# Mutating a minibinder against GlmU

The target was the bifunctional protein GlmU from Alphaproteobacteria.

Target sequence, possibly a single domain: MPDAVMLFAAGFGTRMGALTIDRPKPLIKVAGRALLDHALDLTRGIPTRVVNAHYHADQIVAHLHGTDVRVSVEQPEILDTGGGLRNALPLLGTVPVYTLNTDAIWKGPNPLDLLRAAWRPDQMDALLLCVPLERAIGRQGGGDFSLDAEGRLHRGGDLVYSGAQILRTEGLAQIPDPVFSLNRLWNAQADKGRLYGLPYPGQWCDVGRPEGIALAERMLDV

Starting binder sequence: MRPPTYHVRFYAEDPQGNLRLLAVINEEGDPDFDDFLERVRRFYERRYFRNPDFTFRVDLERIR

The predicted pose of the binder on its target:
Amino acid sequence: MPDAVMLFAAGFGTRMGALTIDRPKPLIKVAGRALLDHALDLTRGIPTRVVNAHYHADQIVAHLHGTDVRVSVEQPEILDTGGGLRNALPLLGTVPVYTLNTDAIWKGPNPLDLLRAAWRPDQMDALLLCVPLERAIGRQGGGDFSLDAEGRLHRGGDLVYSGAQILRTEGLAQIPDPVFSLNRLWNAQADKGRLYGLPYPGQWCDVGRPEGIALAERMLDV
Amino acid sequence: MRPPTYHVRFYAEDPQGNLRLLAVINEEGDPDFDDFLERVRRFYERRYFRNPDFTFRVDLERIR
């Protein structure tokens, strides 16, 4: 079972408009608490926790000062999710890892506990927790995946990737580009029939735009 | 008795002395501490291999 989690916090958050001029999106508050702190609460009990940073990285570093959370700083350029994860591997130390986006709010079962319970390392290189598009609060645009009868994910369809997964990282070394999304790795895993999905039964809200803050607060009943 | 805790910063330094922060950790100074720091340093050295003019610096501050 994974002993490490990568939290993604390096993005520019441009869809937040004025809210991210002077701060990174993970430090925007929902129900009085930073998005990053909501995500970190889900990771309690995991011994190794790494947050990446780029945009306003000094603020992420300061926010985490004195905690046991490690910070991977991406400079001079943002590395995207795949490049960022690869850059963080020496701090993560193990395979597989959890990864967790920091731009969603969750209500219900802990997503990482669900992933751990459903993880089948003999069958899977990745297990992605997904939300049906009709239940994806705050999501704009379409879904990311469809799920077949065996539980494998295929690109396109009405499932939204929630931002929580278990992922084997060995394939990252084979990608020559320094900047790339995890889609590169997922596509390779899917081609081998080893990319799996799991529906999330609880409530989930995307906080990608300012409107998502109020939606998430209503979802949390605060 | 608990071992001391260190706030550790990893930097790449260019020939002009400008520092680029690469990582921040808080870590206990247990017996594996020096080995861990060396593994992280070697990873960054390989990542910047094509830029031989960079050097790597690790700053430690005891915080407990």
């Amino acid at each position: 079972m994974p002993d490490a989690v990568m939290l993604f916090a390096a993005g520019f958050g441009t869809r937040m408009g004025a809210l991210t001029i002077d701060r990174p999106k993970p430090l925007i508050k929902v129900a009085g608490r930073a998005l990053l702190d909501h995500a970190l609460d889900l990771t309690r009990g995991i011994p190794t926790r790494v947050v990446n940073a780029h945009y306003h990285a000094d603020q992420i570093v300061a926010h985490l000062h004195g905690t046991d959370v490690r910070v991977s700083v991406e400079q001079p350029e943002i590395l995207d999710t795949g490049g960022g994860l690869r850059n963080a591997l020496p701090l993560l130390g193990t395979v597989p890892v959890y990864t967790l986006n920091t731009d969603a709010i969750w209500k219900g079962p802990n997503p990482l506990d669900l992933l751990r319970a459903a993880w089948r390392p003999d069958q899977m290189d990745a297990l992605l927790l997904c939300v049906p598009l009709e239940r994806a609060i705050g999501r704009q645009g379409g879904g990311d995946f469809s799920l077949d009868a065996e539980g494998r994910l295929h690109r396109g369809g009405d499932l939204v990737y929630s931002g929580a997964q278990i992922l084997r990282t060995e394939g990252l070394a084979q990608i020559p580009d320094p900047v790339f999304s995890l889609n590169r790795l997922w596509n390779a895993q899917a081609d081998k029939g080893r990319l799996y999905g799991l529906p999330y039964p609880g409530q989930w809200c995307d906080v990608g735009r300012p409107e998502g803050i109020a939606l998430a607060e209503r979802m949390l009943d605060v | 008795m608990r071992p001391p805790t260190y706030h550790v910063r990893f930097y790449a330094e260019d020939p002009q002395g400008n520092l680029r922060l690469l990582a921040v950790i808080n870590e206990e100074g247990d017996p594996d501490f020096d080995d861990f720091l060396e593994r992280v340093r070697r990873f960054y050295e390989r990542r910047y291999f094509r830029n031989p003019d960079f050097t790597f610096r690790v700053d430690l501050e005891r915080i407990r």

All structures and outcomes here were computed, not measured, with each effect judged by comparing predicted interfaces.

1. The first candidate changed the binder's Pro52 to Arg and Phe54 to Glu, and computed binding went up. Neither loop position held a steady contact with the target before or after. Elsewhere, binder Asn26 settled against target Gly66, while binder Leu21 lost its backbone hydrogen bond to target Gln75 and binder Val40 left target Leu91. These shifts did not clearly explain the gain. The candidate became the reference, the design on which further mutations were made and judged.

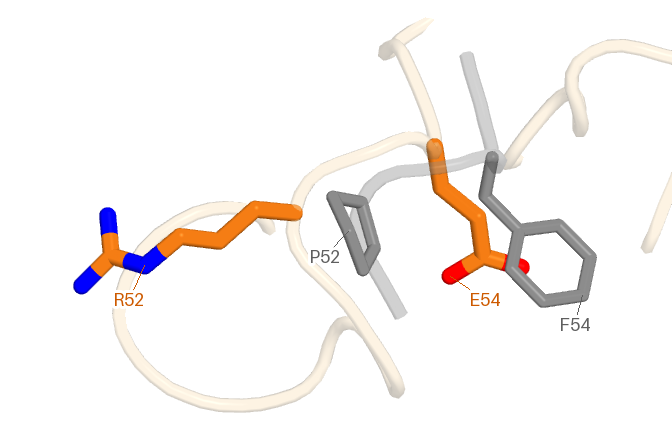
Pro52 to Arg and Phe54 to Glu, with old side chains gray and new ones orange; target residues, blue in close-ups, are too distant to appear here. The close-ups each come from a single predicted structure, whose polar contacts are dashed; the description keeps to bonds found in a majority of the models.

2. Mutating Ile25 to Ala and Arg46 to Ala was predicted to be strongly deleterious, and the binder could no longer be placed reliably. Ile25, on the binder's second strand, had rested against target Arg70, whereas Arg46 on the helix had no steady partner. Lost packing against the arginine's long side chain was the likelier cause, though the mutations were not separated.

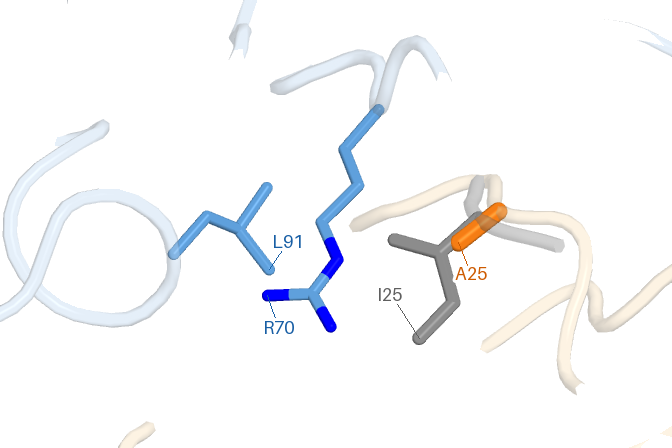
Ile25 to Ala, with target Arg70 and Leu91.

3. With Arg9 to Tyr and Phe43 to Arg, computed binding fell sharply, leaving no trustworthy model of the complex. Binder Arg9 had only grazed target Val61, but Phe43 on the helix had lain against target Pro90. Aromatic rings pair well with proline, so a flexible, charged replacement may have fitted poorly, although the tyrosine could also have contributed.

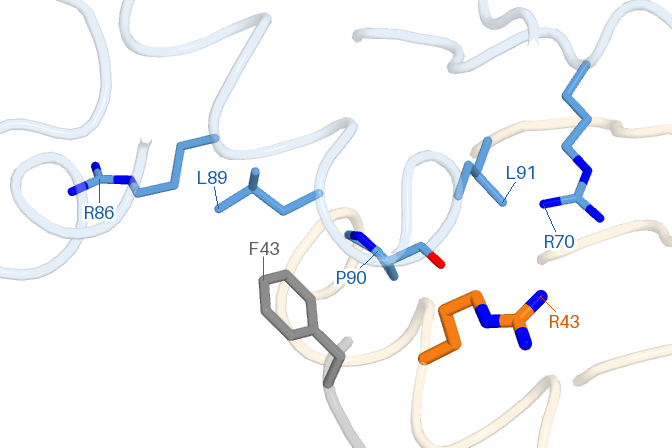
Phe43 to Arg, laid onto the reference pose, with target Arg70, Arg86, Leu89, Pro90 and Leu91.

4. Pro3 to Leu, His7 to Arg and Ile25 to Leu together raised computed binding. Binder Leu25 kept the packing against target Arg70, and position 3 still had no steady contact. Where His7 had leaned on target His65, Arg7 only brushed His65 and Val61, and binder Asn26 lost its contact with target Gly66. Nothing here clearly accounted for the improvement. All three mutations passed into the new reference.

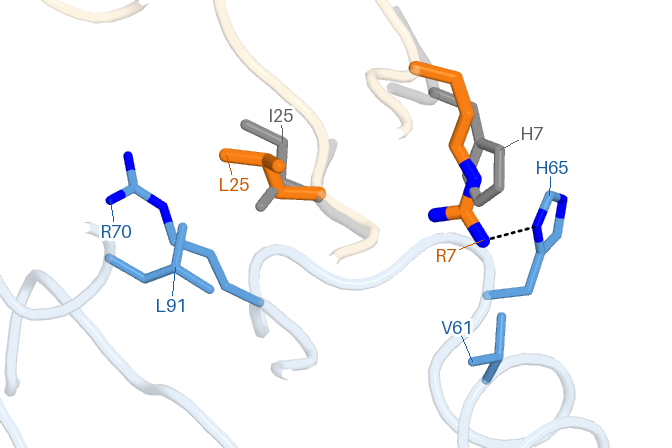
Ile25 to Leu and His7 to Arg, with target Val61, His65, Arg70 and Leu91.

5. The combination of Arg7 to Phe and Ala23 to Met was predicted to be highly deleterious. No dependable pose emerged. Binder Arg7 had been at the fringe of the interface, but Ala23 had tucked its methyl group against target Leu91, between two binder residues hydrogen-bonded to the target's backbone. Methionine may have been too long for that space.

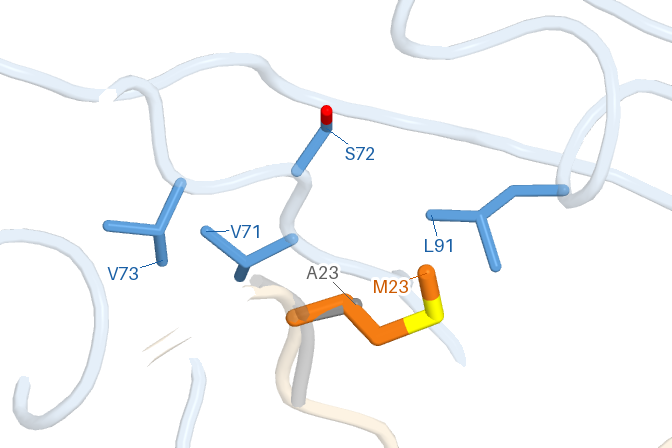
Ala23 to Met, with target Val71, Ser72, Val73 and Leu91.

6. Leu22 to Phe, made alone, sent computed binding far down. The backbone hydrogen bond from this binder position to target Val73 survived, and binder Tyr44 even gained one to the backbone of target Asn87. The contacts therefore did not explain the drop, though a rigid ring may have sat less comfortably than leucine beside the paired strands.

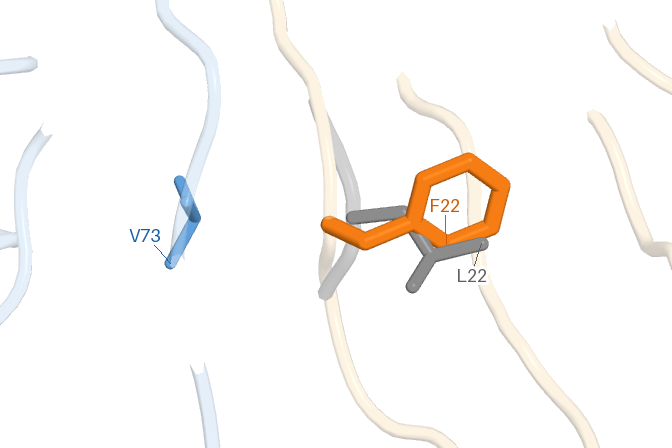
Leu22 to Phe, with target Val73.

7. This candidate carried Glu27 to Asp and Phe43 to Leu, and computed binding went down steeply. Binder Glu27 had formed a salt bridge with target Arg70, but Asp27 made no steady contact, while Leu43 still met target Pro90. Aspartate has the same charge on a side chain one carbon shorter, which suggested that reach mattered. Losing the aromatic ring may have added to the cost.

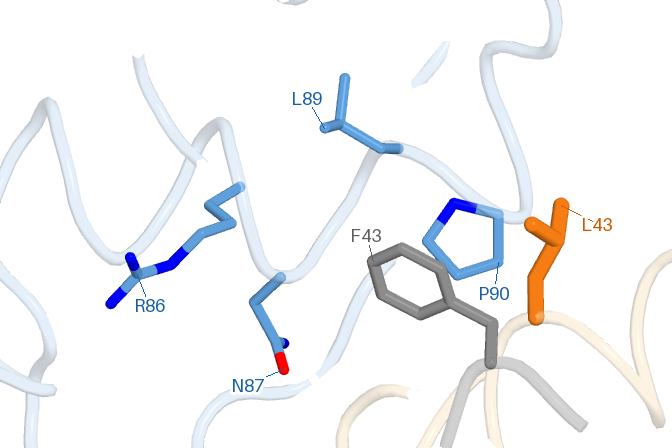
Phe43 to Leu, with target Arg86, Asn87, Leu89 and Pro90.

8. Arg7 to His, Glu27 to Gln and Arg47 to Tyr were jointly predicted to be very deleterious. Binder His7 lightly touched target His65, and Gln27 replaced the salt bridge to target Arg70 with a hydrogen bond. Binder Arg47 had lain against target Arg86 despite their like charges, whereas Tyr47 merely skimmed target Ala173. Either the lost charge pairing or the lost helix contact could have been responsible.

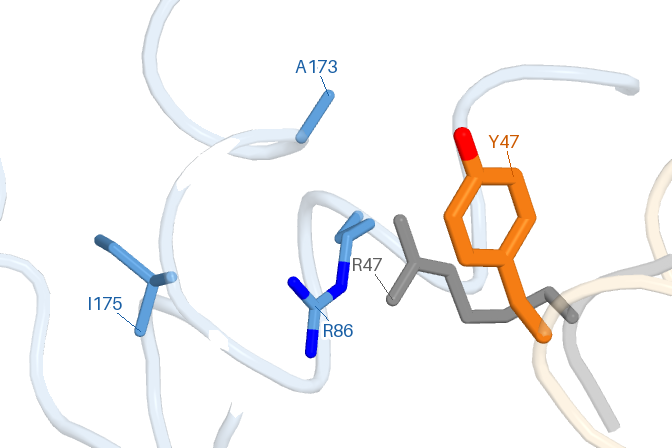
Arg47 to Tyr, with target Arg86, Ala173 and Ile175.

9. The single mutation Val24 to Ser caused a large fall in computed binding, with no reliable placement of the binder. Val24 had both packed against target Val61 and shared a backbone hydrogen bond with target Val71. Serine can make the same backbone bond, so the loss probably reflected valine's hydrophobic surface and its greater preference for strands.

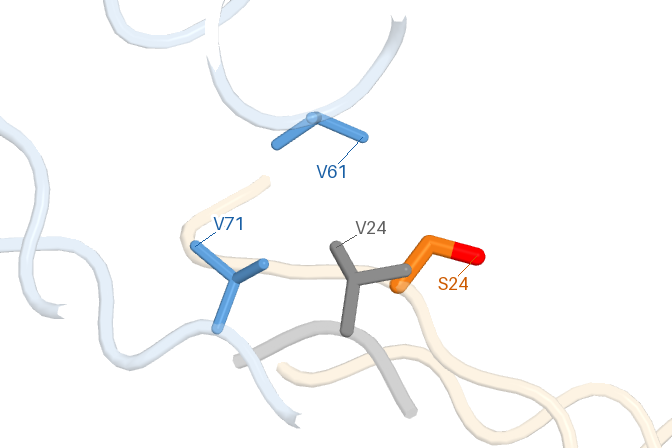
Val24 to Ser, laid onto the reference pose, with target Val61 and Val71.

10. Changing Tyr44 to Glu was predicted to be severely deleterious, and the arrangement of the complex became uncertain. This binder helix residue had made only glancing contact with target Asn87, Pro90 and Leu91. Glutamate may have put a charge in a largely nonpolar spot, or removed a ring that supported the binder's own fold.

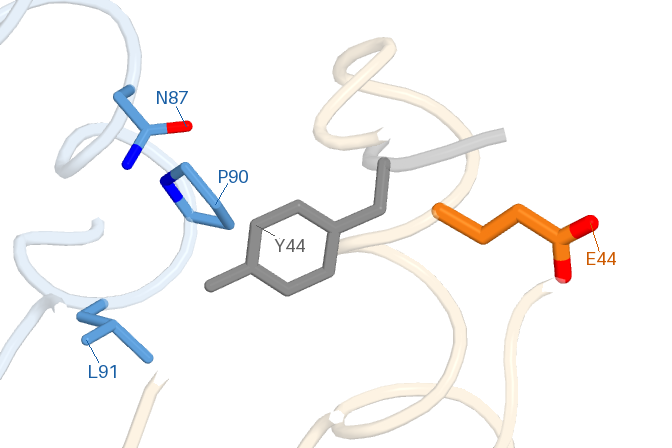
Tyr44 to Glu, laid onto the reference pose, with target Asn87, Pro90 and Leu91.

11. When Ala23 to Phe, Tyr44 to Phe and Arg47 to Phe were combined, computed binding plunged and no credible pose remained. In the reference, binder Ala23 had met target Leu91, Tyr44 had brushed the same area, and Arg47 had lain against target Arg86. Crowding at position 23 would fit both this result and candidate 5, but neither tested that position alone.

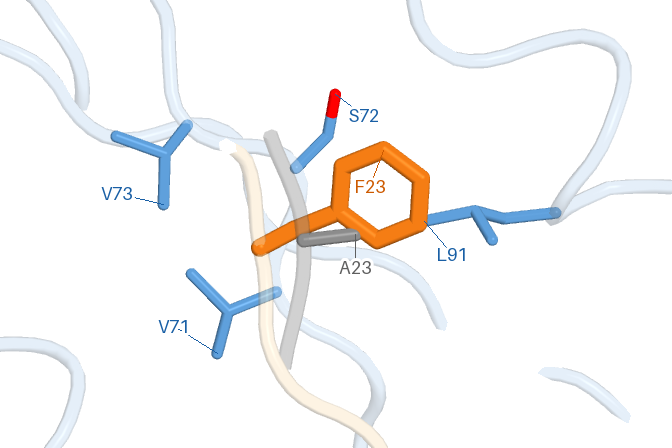
Ala23 to Phe, laid onto the reference pose, with target Val71, Ser72, Val73 and Leu91.

12. Arg20 to Leu was predicted to be roughly neutral. Binder Arg20 had hydrogen-bonded to the backbone of target Gln75 and rested on Gln75 and Pro76, while leucine scarcely reached Gln75. The neighbouring binder residue, Leu21, regained its backbone hydrogen bond to Gln75, which may have offset the loss. The mutation was not kept.

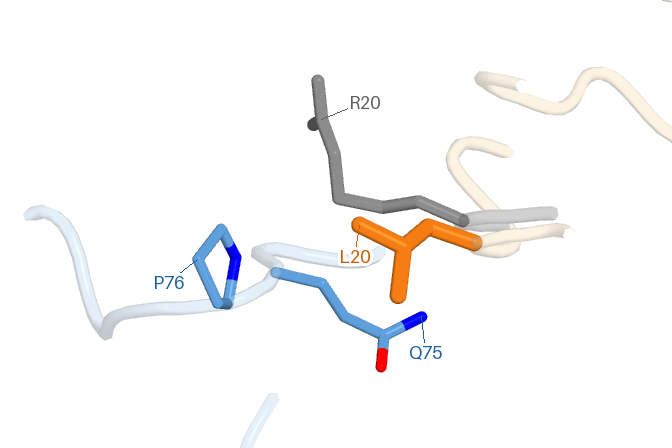
Arg20 to Leu, with target Gln75 and Pro76.

13. Phe49 to Leu was predicted to be beneficial. Neither side chain at this binder helix position touched the target steadily, so direct contacts offered no explanation. The smaller residue may have altered how the helix and the following loop settled. This candidate became the reference.

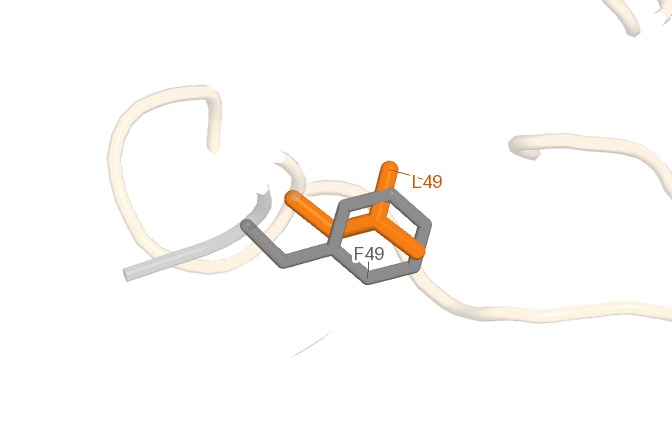
Phe49 to Leu, with no target residue near enough to be drawn.

14. After Phe36 to Leu and Arg47 to Met, computed binding was far lower. Binder Leu36 kept the contact with target Arg70 and added Leu91. Met47, however, lost the arginine's packing against target Arg86 and its hydrogen bond to the backbone of target Ile175. Binder Arg52 also lost a contact it had by then made with target Pro76, and binder Arg39 came near the like-charged target Arg70. These changes apparently outweighed new hydrogen bonds from binder Arg7 to target His65 and from Arg39 to the backbone of target Pro90.

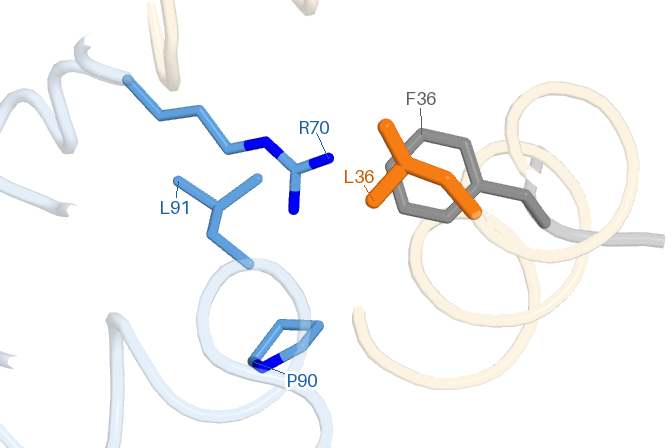
Phe36 to Leu, with target Arg70, Pro90 and Leu91.

15. A candidate with Phe10 to Arg, Leu25 to Asp and Tyr48 to Val lost much of its computed binding and could not be positioned with confidence. Binder Phe10 had grazed target Leu91, while Leu25 and Tyr48 had lain against target Arg70 and Asn87, respectively. Any attraction between the new aspartate and Arg70 seemingly failed to make up for the lost packing, though the blame could not be assigned to one mutation.

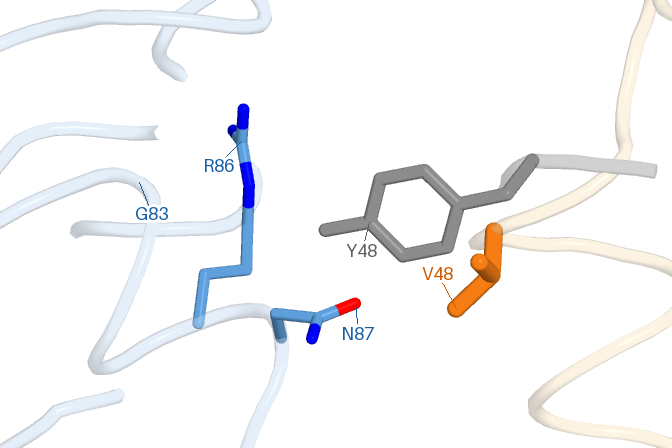
Tyr48 to Val, laid onto the reference pose, with target Gly83, Arg86 and Asn87.

16. Pairing Phe43 to Tyr with Arg47 to Leu was predicted to be strongly deleterious. Binder Phe43 had covered target Arg86, Asn87, Leu89 and Pro90, but Tyr43 lay against Leu89, Gly93, Thr94 and Val95. Position 47 likewise moved from target Arg86 and Ile175 to Val95. Binder Ala23 left target Leu91, and binder Asn26 lost its hydrogen bond to the backbone of target Thr67, suggesting that the whole binder had shifted.

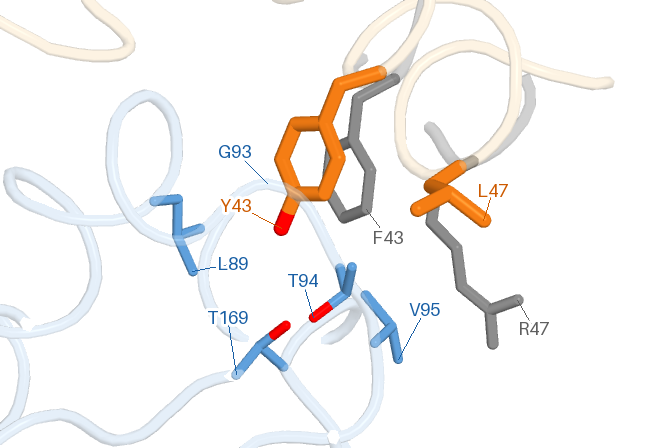
Phe43 to Tyr and Arg47 to Leu, with the old binder laid onto the new pose beside target Leu89, Gly93, Thr94, Val95 and Thr169.

17. Leu22 to Tyr with Glu27 to Leu drove computed binding sharply down. Binder Tyr22 kept the backbone bond to target Val73, but Leu27 could not form the salt bridge to target Arg70. Binder Leu21, Val40 and Tyr48 gained interactions with the target as Arg20, Ala23 and Phe43 lost some. Both mutations were plausible causes, since an aromatic ring at 22 and removal of Glu27 had each accompanied earlier losses.

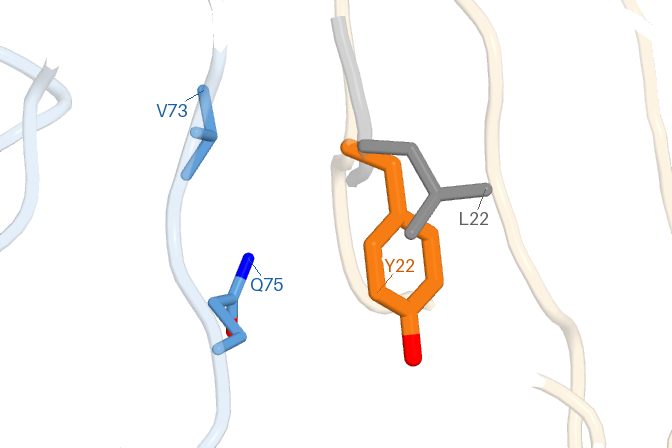
Leu22 to Tyr, with target Val73 and Gln75.

18. Arg52 to Pro restored the starting residue, and computed binding went down. Binder Arg52 had rested on target Pro76, whereas proline found no steady contact. This isolated one of the first candidate's mutations and showed that arginine was favored in this background, perhaps for its reach or because proline constrained the loop.

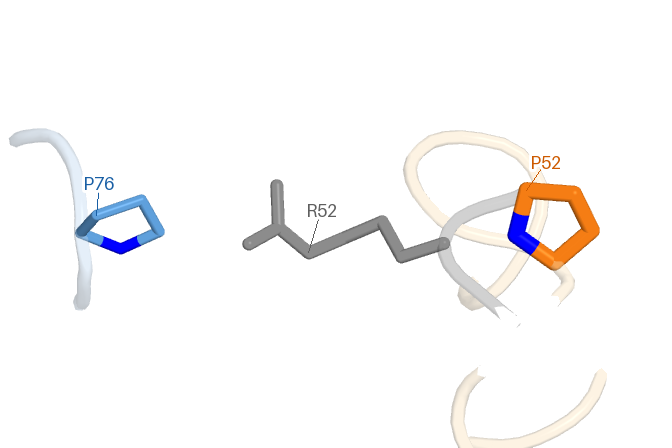
Arg52 to Pro, with target Pro76.

The best design overall was candidate 13, which carried Pro3 to Leu, His7 to Arg, Ile25 to Leu, Phe49 to Leu, Pro52 to Arg and Phe54 to Glu. Its computed binding was far above that of the starting design, and its interface was predicted with confidence.

Final binder sequence: MRLPTYRVRFYAEDPQGNLRLLAVLNEEGDPDFDDFLERVRRFYERRYLRNRDETFRVDLERIR

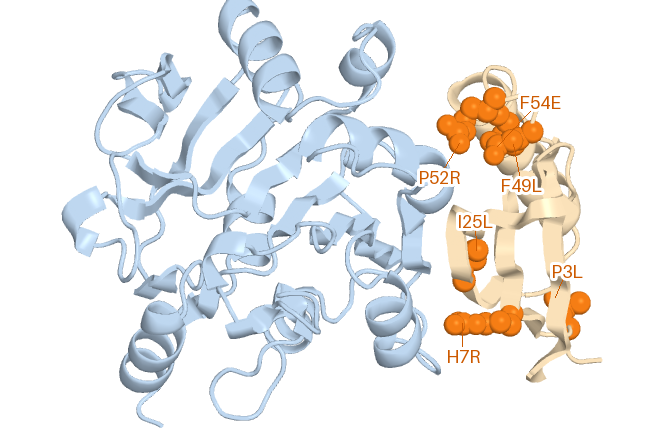
The final complex, with the target pale blue, the binder pale orange and the side chains that differ from the start shown as orange spheres.

Against this target, the predictions favored a binder strand paired with the target's own, through backbone bonds from binder Leu22 and Val24 to target Val73 and Val71. Side chains mattered along that strand too: leucine was preferred to an aromatic ring at 22, and valine to serine at 24, against target Val61. A small residue appeared to suit position 23, facing target Leu91. Around target Arg70, the favored arrangement was hydrophobic packing from binder Leu25 and Phe36, plus a glutamate at 27 with the charge and length for a salt bridge.

On the binder's helix, the predictions favored Phe43 over target Pro90, Tyr44 beside it, Tyr48 against target Asn87, and Arg47 reaching the backbone of target Ile175 despite the nearby target Arg86. In the following loop, arginine was preferred to proline at 52, near target Pro76.

The changes to avoid were added bulk at 22 or 23, small or polar residues at 24 or 25, a shorter or uncharged residue at 27, charge at 43 or 44, and replacement of Arg47. Of these, only positions 22, 24 and 44 were tested alone, so the others remained less certain. The predicted gains came from candidates that preserved the chemistry of this central interface while varying the residues around it.